# A minibinder against a SocA-like Panacea domain

A patch of small aliphatic side chains among charged residues poses a double problem: a binder has to cover nonpolar surface without stranding the nearby charges away from water. The site on this target, an antitoxin SocA-like Panacea domain-containing protein from unclassified Thermoproteota, was of that kind and mostly helical. The structures and outcomes described here all came from computation, and no affinity was measured.

Target sequence: MARDADLSLLISTIYFSKGEIKGRKRLQKTVCILKYAHNIPFDFNFRPYFYGPYSEQLADAMNVLEAVGLVVEVEDPLPSGIIQYDYFLTKKGDKVAEDIVSKRVHDKNLLSTLKTAVAKISSLETSDLVVMAKSVIQ

Starting minibinder, 86 residues: MRRRRERFEPRKFKSLEEFFEYLKERLKNERARKRAQEVYNFLKRYSKDEKEAEKIFQAFAKVFERMRLTPEEFLDLLMFLKDLLQ

Folding the sequences together gives this model.
Amino acid sequence: MARDADLSLLISTIYFSKGEIKGRKRLQKTVCILKYAHNIPFDFNFRPYFYGPYSEQLADAMNVLEAVGLVVEVEDPLPSGIIQYDYFLTKKGDKVAEDIVSKRVHDKNLLSTLKTAVAKISSLETSDLVVMAKSVIQ
Amino acid sequence: MRRRRERFEPRKFKSLEEFFEYLKERLKNERARKRAQEVYNFLKRYSKDEKEAEKIFQAFAKVFERMRLTPEEFLDLLMFLKDLLQ
């Protein structure tokens, strides 16, 4: 089982998103779309929910990355009064991501596919990602 | 009806040390237990204080439980993290 590959791909995803992903919802839908629409080999299981697919396993993986100091979750109060939680690579996380992308992941076609897909996803609104994630999980 | 599997119960354990002793008891052989000890020793040095060690412990316990990992699968993940953080 390739749970180490999940962490490598997850760190690389944040790295290709310029070191940040703004919102737990955005993170969930991003990874779901990468898995099902772009054939990125994440092993996280996504379940359908009212607000779109969700993976507890992905949330737990992010908690590990935060606990070991590679990622930080920052509160982002929105105008609506809702608190959004944004993810940023730490300085250590960025260094680790550079090492992963340059040395540890040997499948360079996979990395290129991931980078391109992340760039496309990053240009979209979170609401669009929710719709896309619902579509690709069917 | 929720399907059960063998799982760590975090409320029974108060430290990273206790968690790793639990893990070692469930590993199949002495080689695996030695590798688990190596990971524990690394994480102990990596954690700067008890609060950081507790945070790491809780995150790992959750992953072990929720991802339904075998003790061996979890050890492999921990070895990967050790290598990544060095």

The binder's helix 4 lay along the target from E56 to A67. Its helix 5 reached target L7, V68, L70, V96, I100 and R104, and its helix 3 brought Y46 to target V68 and K92. Each step was made on, and compared with, the best design so far, called the template. All substitutions were in the binder.

## Helices 4 and 5 across the nonpolar patch

In step 1, F8E with F60L was expected to improve binding. Position 8, in helix 1, had no lasting contact with the target in either form. In helix 4, leucine 60 rested on target V64 as the phenylalanine had, while binder I56 gained target V68 and binder Y46 lost its hydrogen bond to target K92. The smaller side chain may have let the helix settle, although the two substitutions were not tested apart. Both entered the template.

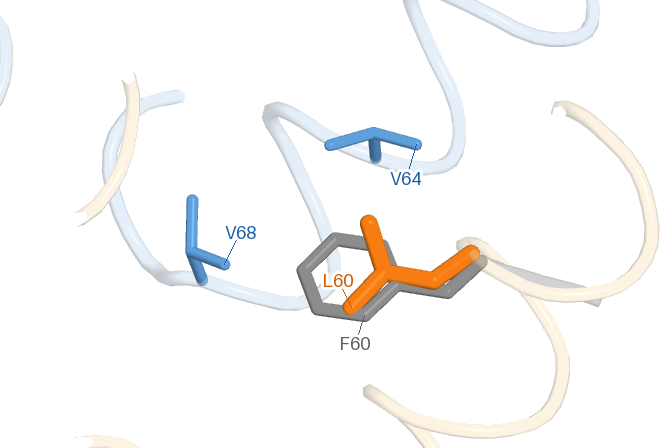
F60L near target V64 and V68, with the old side chain gray, the new one orange and target residues blue. Here and below, any dashes link polar atoms that lie close in one sampled model; the text follows the consensus of the predictions, so the two can differ.

In silico, the affinity of step 2's A59Y, M67E and D83R variant fell far below the template's. Tyrosine 59 traded target V64 for A67, and glutamate 67 formed a salt bridge with target R3. Arginine 83 lost the aspartate's salt bridge and backbone hydrogen bond to target R104, which binder L84 also stopped touching. Putting a positive charge near that arginine plausibly cost more than the new ion pair returned.

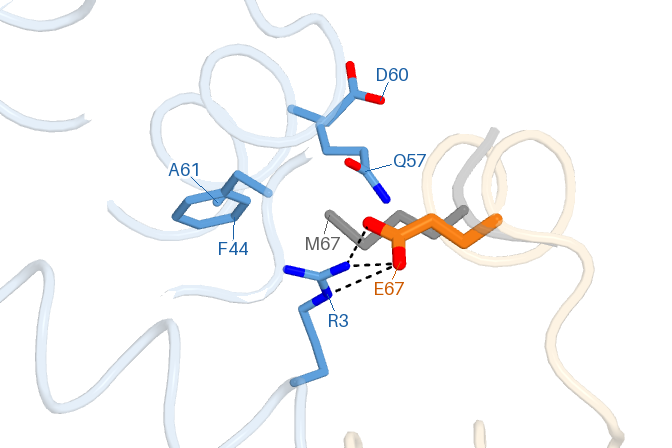
M67E with target R3, F44, Q57, D60 and A61.

Step 3, M67N with L85Y, likely disfavored complex formation, by a large predicted margin. Asparagine 67 only grazed target Q57, where methionine had lain against both R3 and Q57. Tyrosine 85 gave up target L70 and hydrogen-bonded to the backbone of target V68, while binder Y46 and I56 lost their hold on that valine. The two tyrosines may have competed for one backbone site.

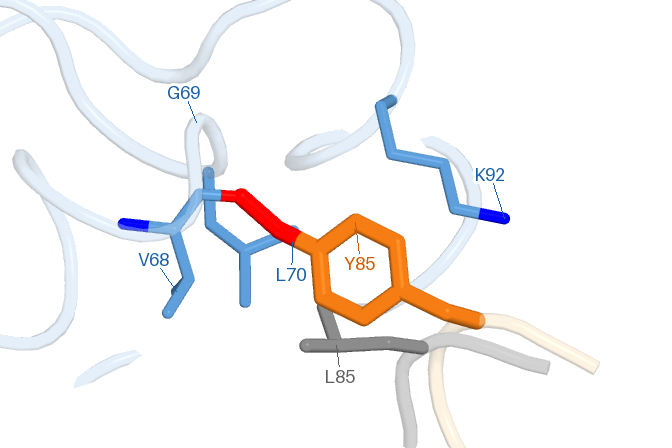
L85Y beside target V68, G69, L70 and K92.

In step 4, L77F with F80M was expected to weaken binding. Each of these helix 5 positions lost a partner: residue 77 kept target L7 but left R3, and residue 80 kept target D4 but left L7. Binder L84 gained target L7 and lost R104. Moving the aromatic ring one turn along the helix seemed to disturb its seating.

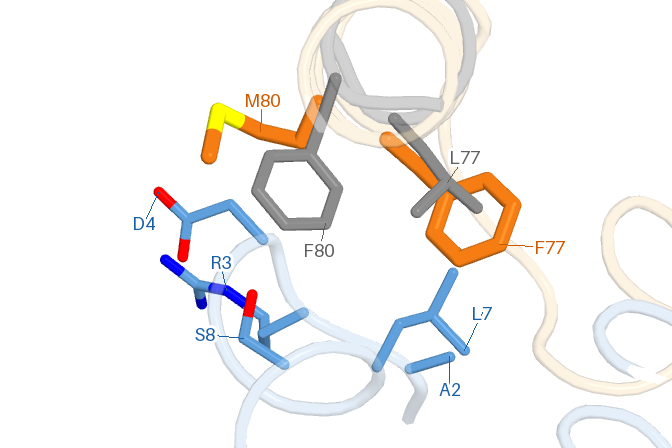
F80M and L77F with target R3, D4, L7 and S8.

Computed affinity declined sharply with step 5's I56V, L60G and L84I. Valine 56 retained target A67 and V68, but glycine 60 scarcely reached target V64, and isoleucine 84 no longer met target I100. Glycine probably left a cavity and loosened helix 4, while branching close to the backbone may have limited the reach of residue 84.

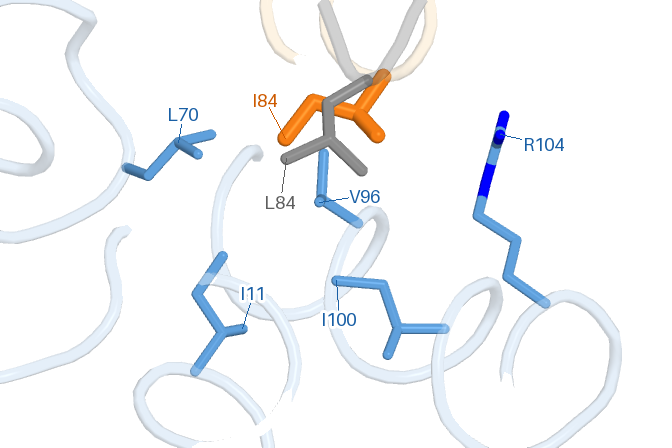
L84I among target I11, L70, V96, I100 and R104.

## The acidic edge around target D60

Step 6, Y46W, R66H and D83W, was predicted to disfavor complex formation strongly. Tryptophan 46 preserved the tyrosine's contacts. Histidine 66, shorter than arginine and mostly neutral, replaced salt bridges to target E56 and D60 with a hydrogen bond to D60. Tryptophan 83 leaned on target R104 without pairing its charge, and binder L77 and L84 lost target L7 and R104, respectively. Losing ion pairs at both edges was a plausible cause.

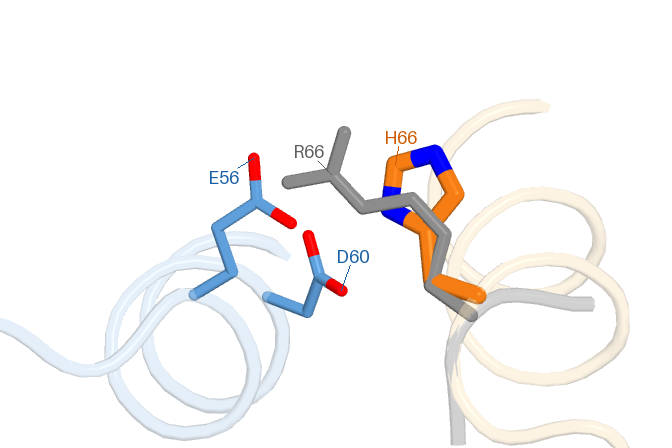
R66H facing target E56 and D60.

In step 7, R4E, V63Y and D76N were expected to improve binding. Binder positions 4 and 76 made no persistent contact before or after. Valine 63 had touched only target D60, whereas tyrosine spread across D60, A61 and V64. Binder K62 gained a salt bridge to target D60, R66 reached target Q57, and Y46 recovered its hydrogen bond to target K92, although F80 drew back from target L7 and D83 lost its backbone hydrogen bond to target R104. The ring's broader coverage was the most plausible benefit, but it was not isolated. All three substitutions joined the template.

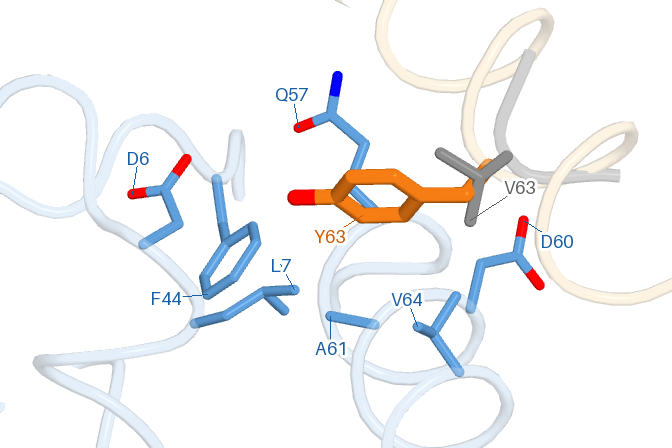
V63Y with nearby target residues, including D60, A61 and V64.

## Helix 5, from target L7 to R104

The modelled affinity of step 8's D83A and L85R variant dropped far below that of the new template. Alanine 83 removed the salt bridge to target R104. Arginine 85 abandoned the leucine's contacts with target V68 and L70 and sat near the like charge of K92, while binder Y46 and I56 lost their packing against target V68. Both substitutions appeared ill suited to a nonpolar surface bordered by basic residues.

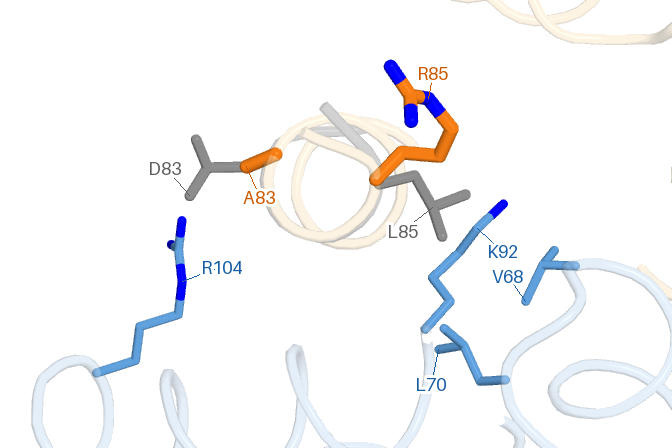
L85R and D83A with target V68, L70, K92 and R104.

Step 9, L81A with L84Q, likely disfavored complex formation, and the computed loss was large. Alanine 81 no longer reached target L7, and glutamine 84 moved from target V96, I100 and R104 to V68, L70 and K92. The whole binder shifted, and its Y46 lost both target V68 and K92. This suggested that one or both leucines had held helix 5 in register.

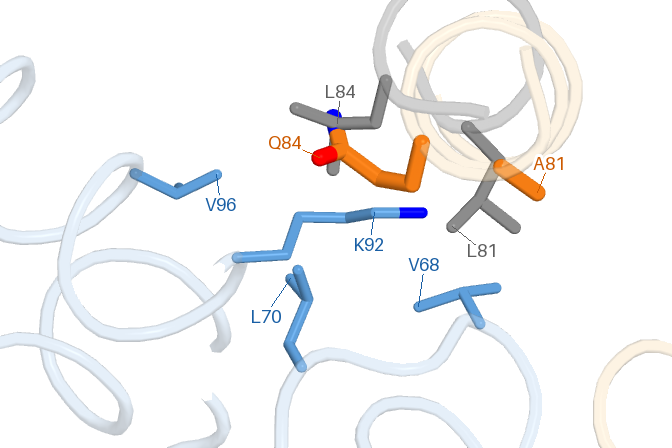
L84Q and L81A near target V68, L70, K92 and V96, with the old binder superimposed on the new pose.

In step 10, E21N with L77T was expected to leave binding about as it was, and the template stayed. Position 21, in helix 2, did not engage the target. Threonine 77 kept only a trace of the leucine's contact with target L7, and binder K62 lost its salt bridge to target D60. Neither interaction seemed essential here.

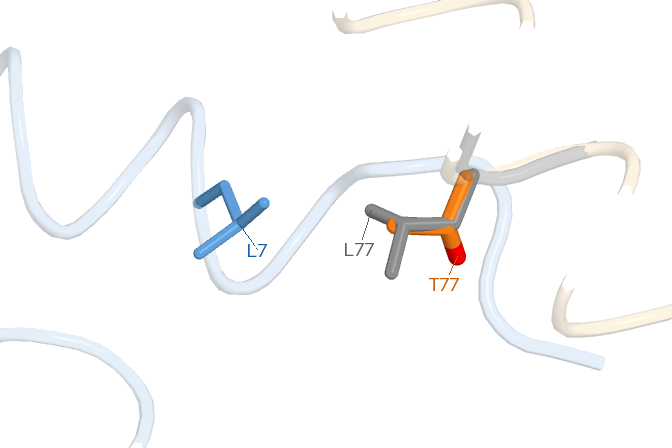
L77T next to target L7.

## The rim and the outlying positions

In silico, affinity declined with step 11's R66K, F80H and L81I. Lysine 66 kept the salt bridge to target E56 and added a backbone hydrogen bond with Q57, but lost the bridge to D60. Histidine 80 hydrogen-bonded to target S8, isoleucine 81 stayed on target L7, and binder L84 lost target R104. Arginine's broad guanidinium may have spanned the acidic pair better than lysine could, though helix 5 could also have contributed.

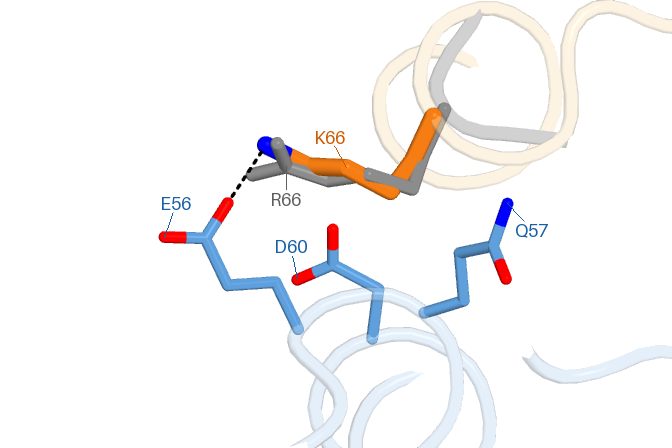
R66K with target E56, Q57 and D60.

Step 12, F13L, K62I and P71A, likely left complex formation unaffected in the model and was not carried forward. Binder positions 13 and 71 had no stable target partners. Isoleucine 62 still lay against target D60 but could not form the lysine's salt bridge, which may have mattered little because binder R66 already paired with that aspartate.

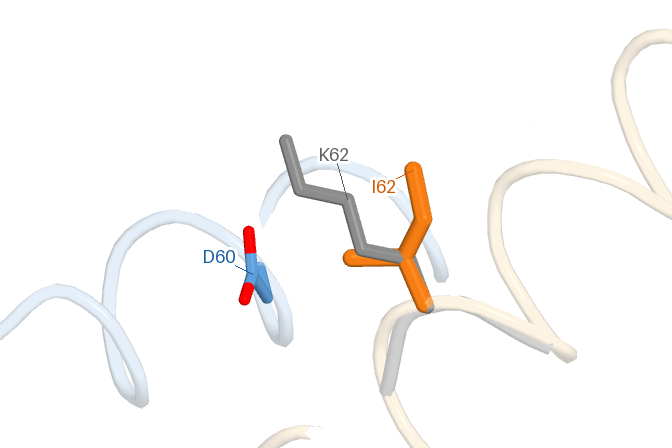
K62I beside target D60.

In step 13, Y46F, K62R and M67E were expected to weaken binding greatly. Phenylalanine 46 still touched target V68 but, lacking the hydroxyl, lost the hydrogen bonds to its backbone and to target K92. Arginine 62 made no salt bridge to target D60. Glutamate 67 again paired with target R3, and gave up the methionine's contact with target F44. Since the bridge at 62 had seemed dispensable, positions 46 and 67 were the stronger suspects.

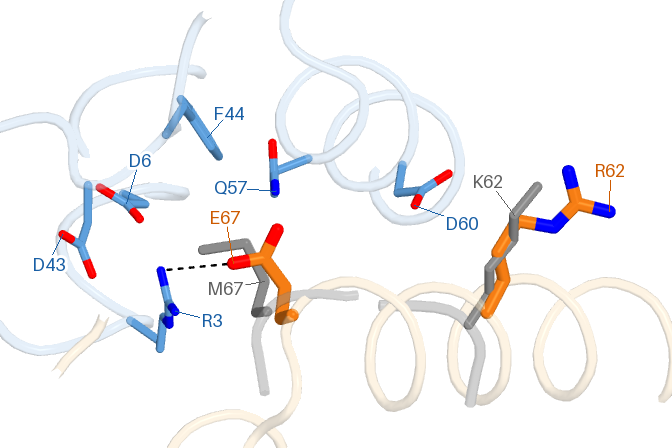
M67E and K62R with target R3, F44, Q57 and D60.

The predicted affinity of step 14's R2K, R3E and E54D variant was on par with the template, which was retained. Neither the binder's N-terminal pair nor position 54 in helix 4 contacted the target consistently, which probably explained why even a charge reversal was tolerated.

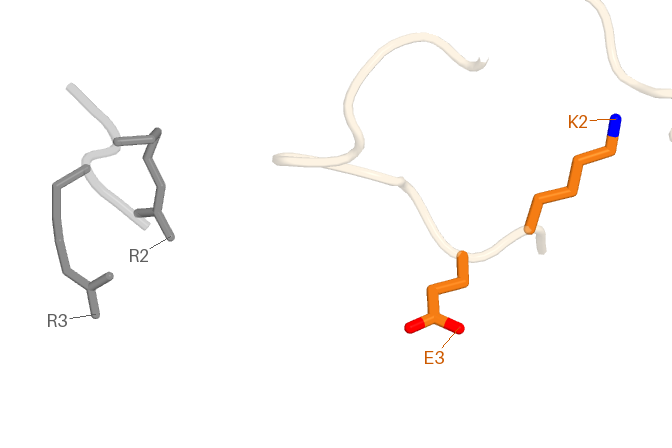
Binder R3E and R2K, with the old binder superimposed on the new pose and no target residue near enough to draw.

## Target V64, V68 and their surroundings

Step 15, L60F, Y63W and L84V, was predicted to disfavor complex formation heavily. The larger rings added contacts, phenylalanine 60 with target V68 and tryptophan 63 with target L7. However, binder I56 lost target V68, and valine 84 missed target I100, as isoleucine had. Central crowding, shortened reach at 84, or both could have outweighed the added surface.

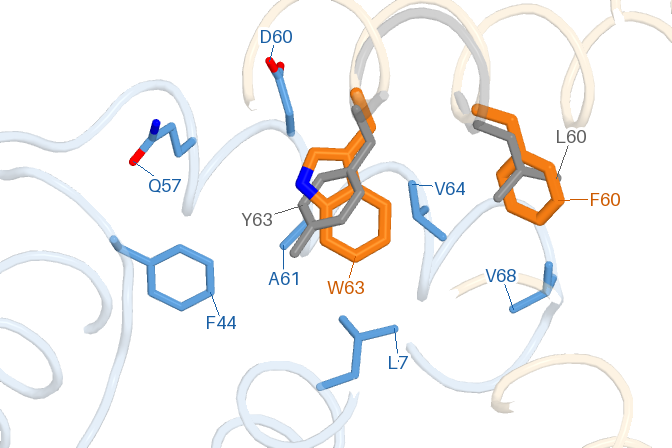
Y63W and L60F with target L7, D60, A61, V64 and V68.

In step 16, Y46I with L81M was expected to weaken binding. Methionine 81 kept target L7 and extended to V64 and V68, but isoleucine 46 lost all of the tyrosine's interactions, and binder I56 came off target V68. The extra nonpolar contact apparently did not compensate for the loss of helix 3's anchor.

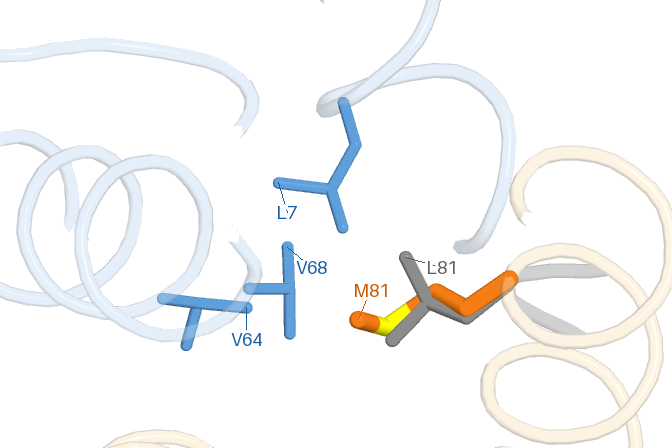
L81M among target L7, V64 and V68.

Computed affinity for step 17's K12R and L69K variant roughly matched the template's, and neither substitution was kept. Both lay in binder loops and formed no sustained target contact before or after, so the interface presumably had little to respond to.

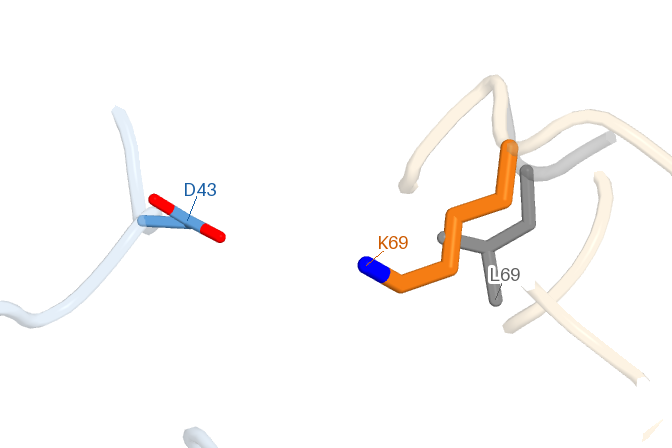
L69K with target D43.

Step 18, K55V, L60M and L85F, likely disfavored complex formation, with a large predicted loss. Valine 55 and methionine 60 only brushed target A67 and V64, respectively, where their predecessors had sat closely. Phenylalanine 85 kept target V68 and L70 and added K92, yet binder I56 lost target V68 and binder L81 lost target L7. The ring may have propped the interface open while helix 4 also loosened.

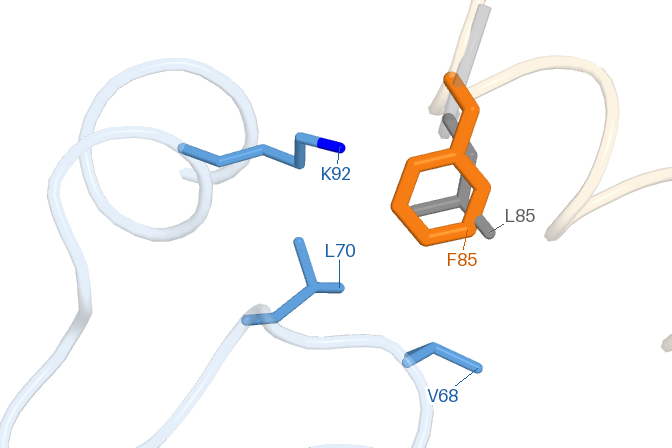
L85F against target V68, L70 and K92.

## The whole interface

The best design was the template from step 7, carrying R4E, F8E, F60L, V63Y and D76N. It was predicted to bind far better than the start, with a confidently modelled interface.

Final sequence: MRREREREEPRKFKSLEEFFEYLKERLKNERARKRAQEVYNFLKRYSKDEKEAEKIFQALAKYFERMRLTPEEFLNLLMFLKDLLQ

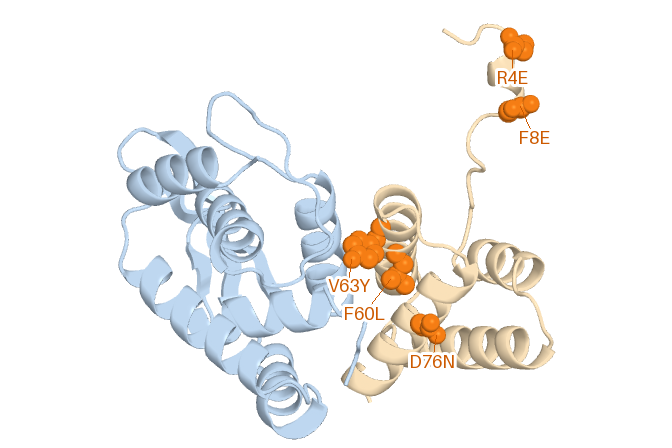
The final complex, with the target pale blue, the binder pale orange and side chains that differ from the start as orange spheres.

Because substitutions always came in groups, the preferences at single positions remained inferences. In the center, the predictions favored a closely fitted nonpolar face: binder leucine 60 on target V64, tyrosine 63 across target D60, A61 and V64, and methionine 67 against target F44 and Q57. On helix 5 they favored leucines, with 81 on target L7, 84 reaching target V96, I100 and R104, and 85 on target V68 and L70.

Around that face, they favored a hydrogen-bonding aromatic at binder 46 for the backbone of target V68, arginine 66 for target E56 and D60, and aspartate 83 for target R104. Binder positions 62 and 77 and the tested loop residues allowed some change. The changes to avoid, by these predictions, were removing the acid at 83, placing polar residues at 67, using β-branched or polar residues at 84, and putting rings or positive charge at 85. Extra bulk did not pay when it came with the loss of these contacts.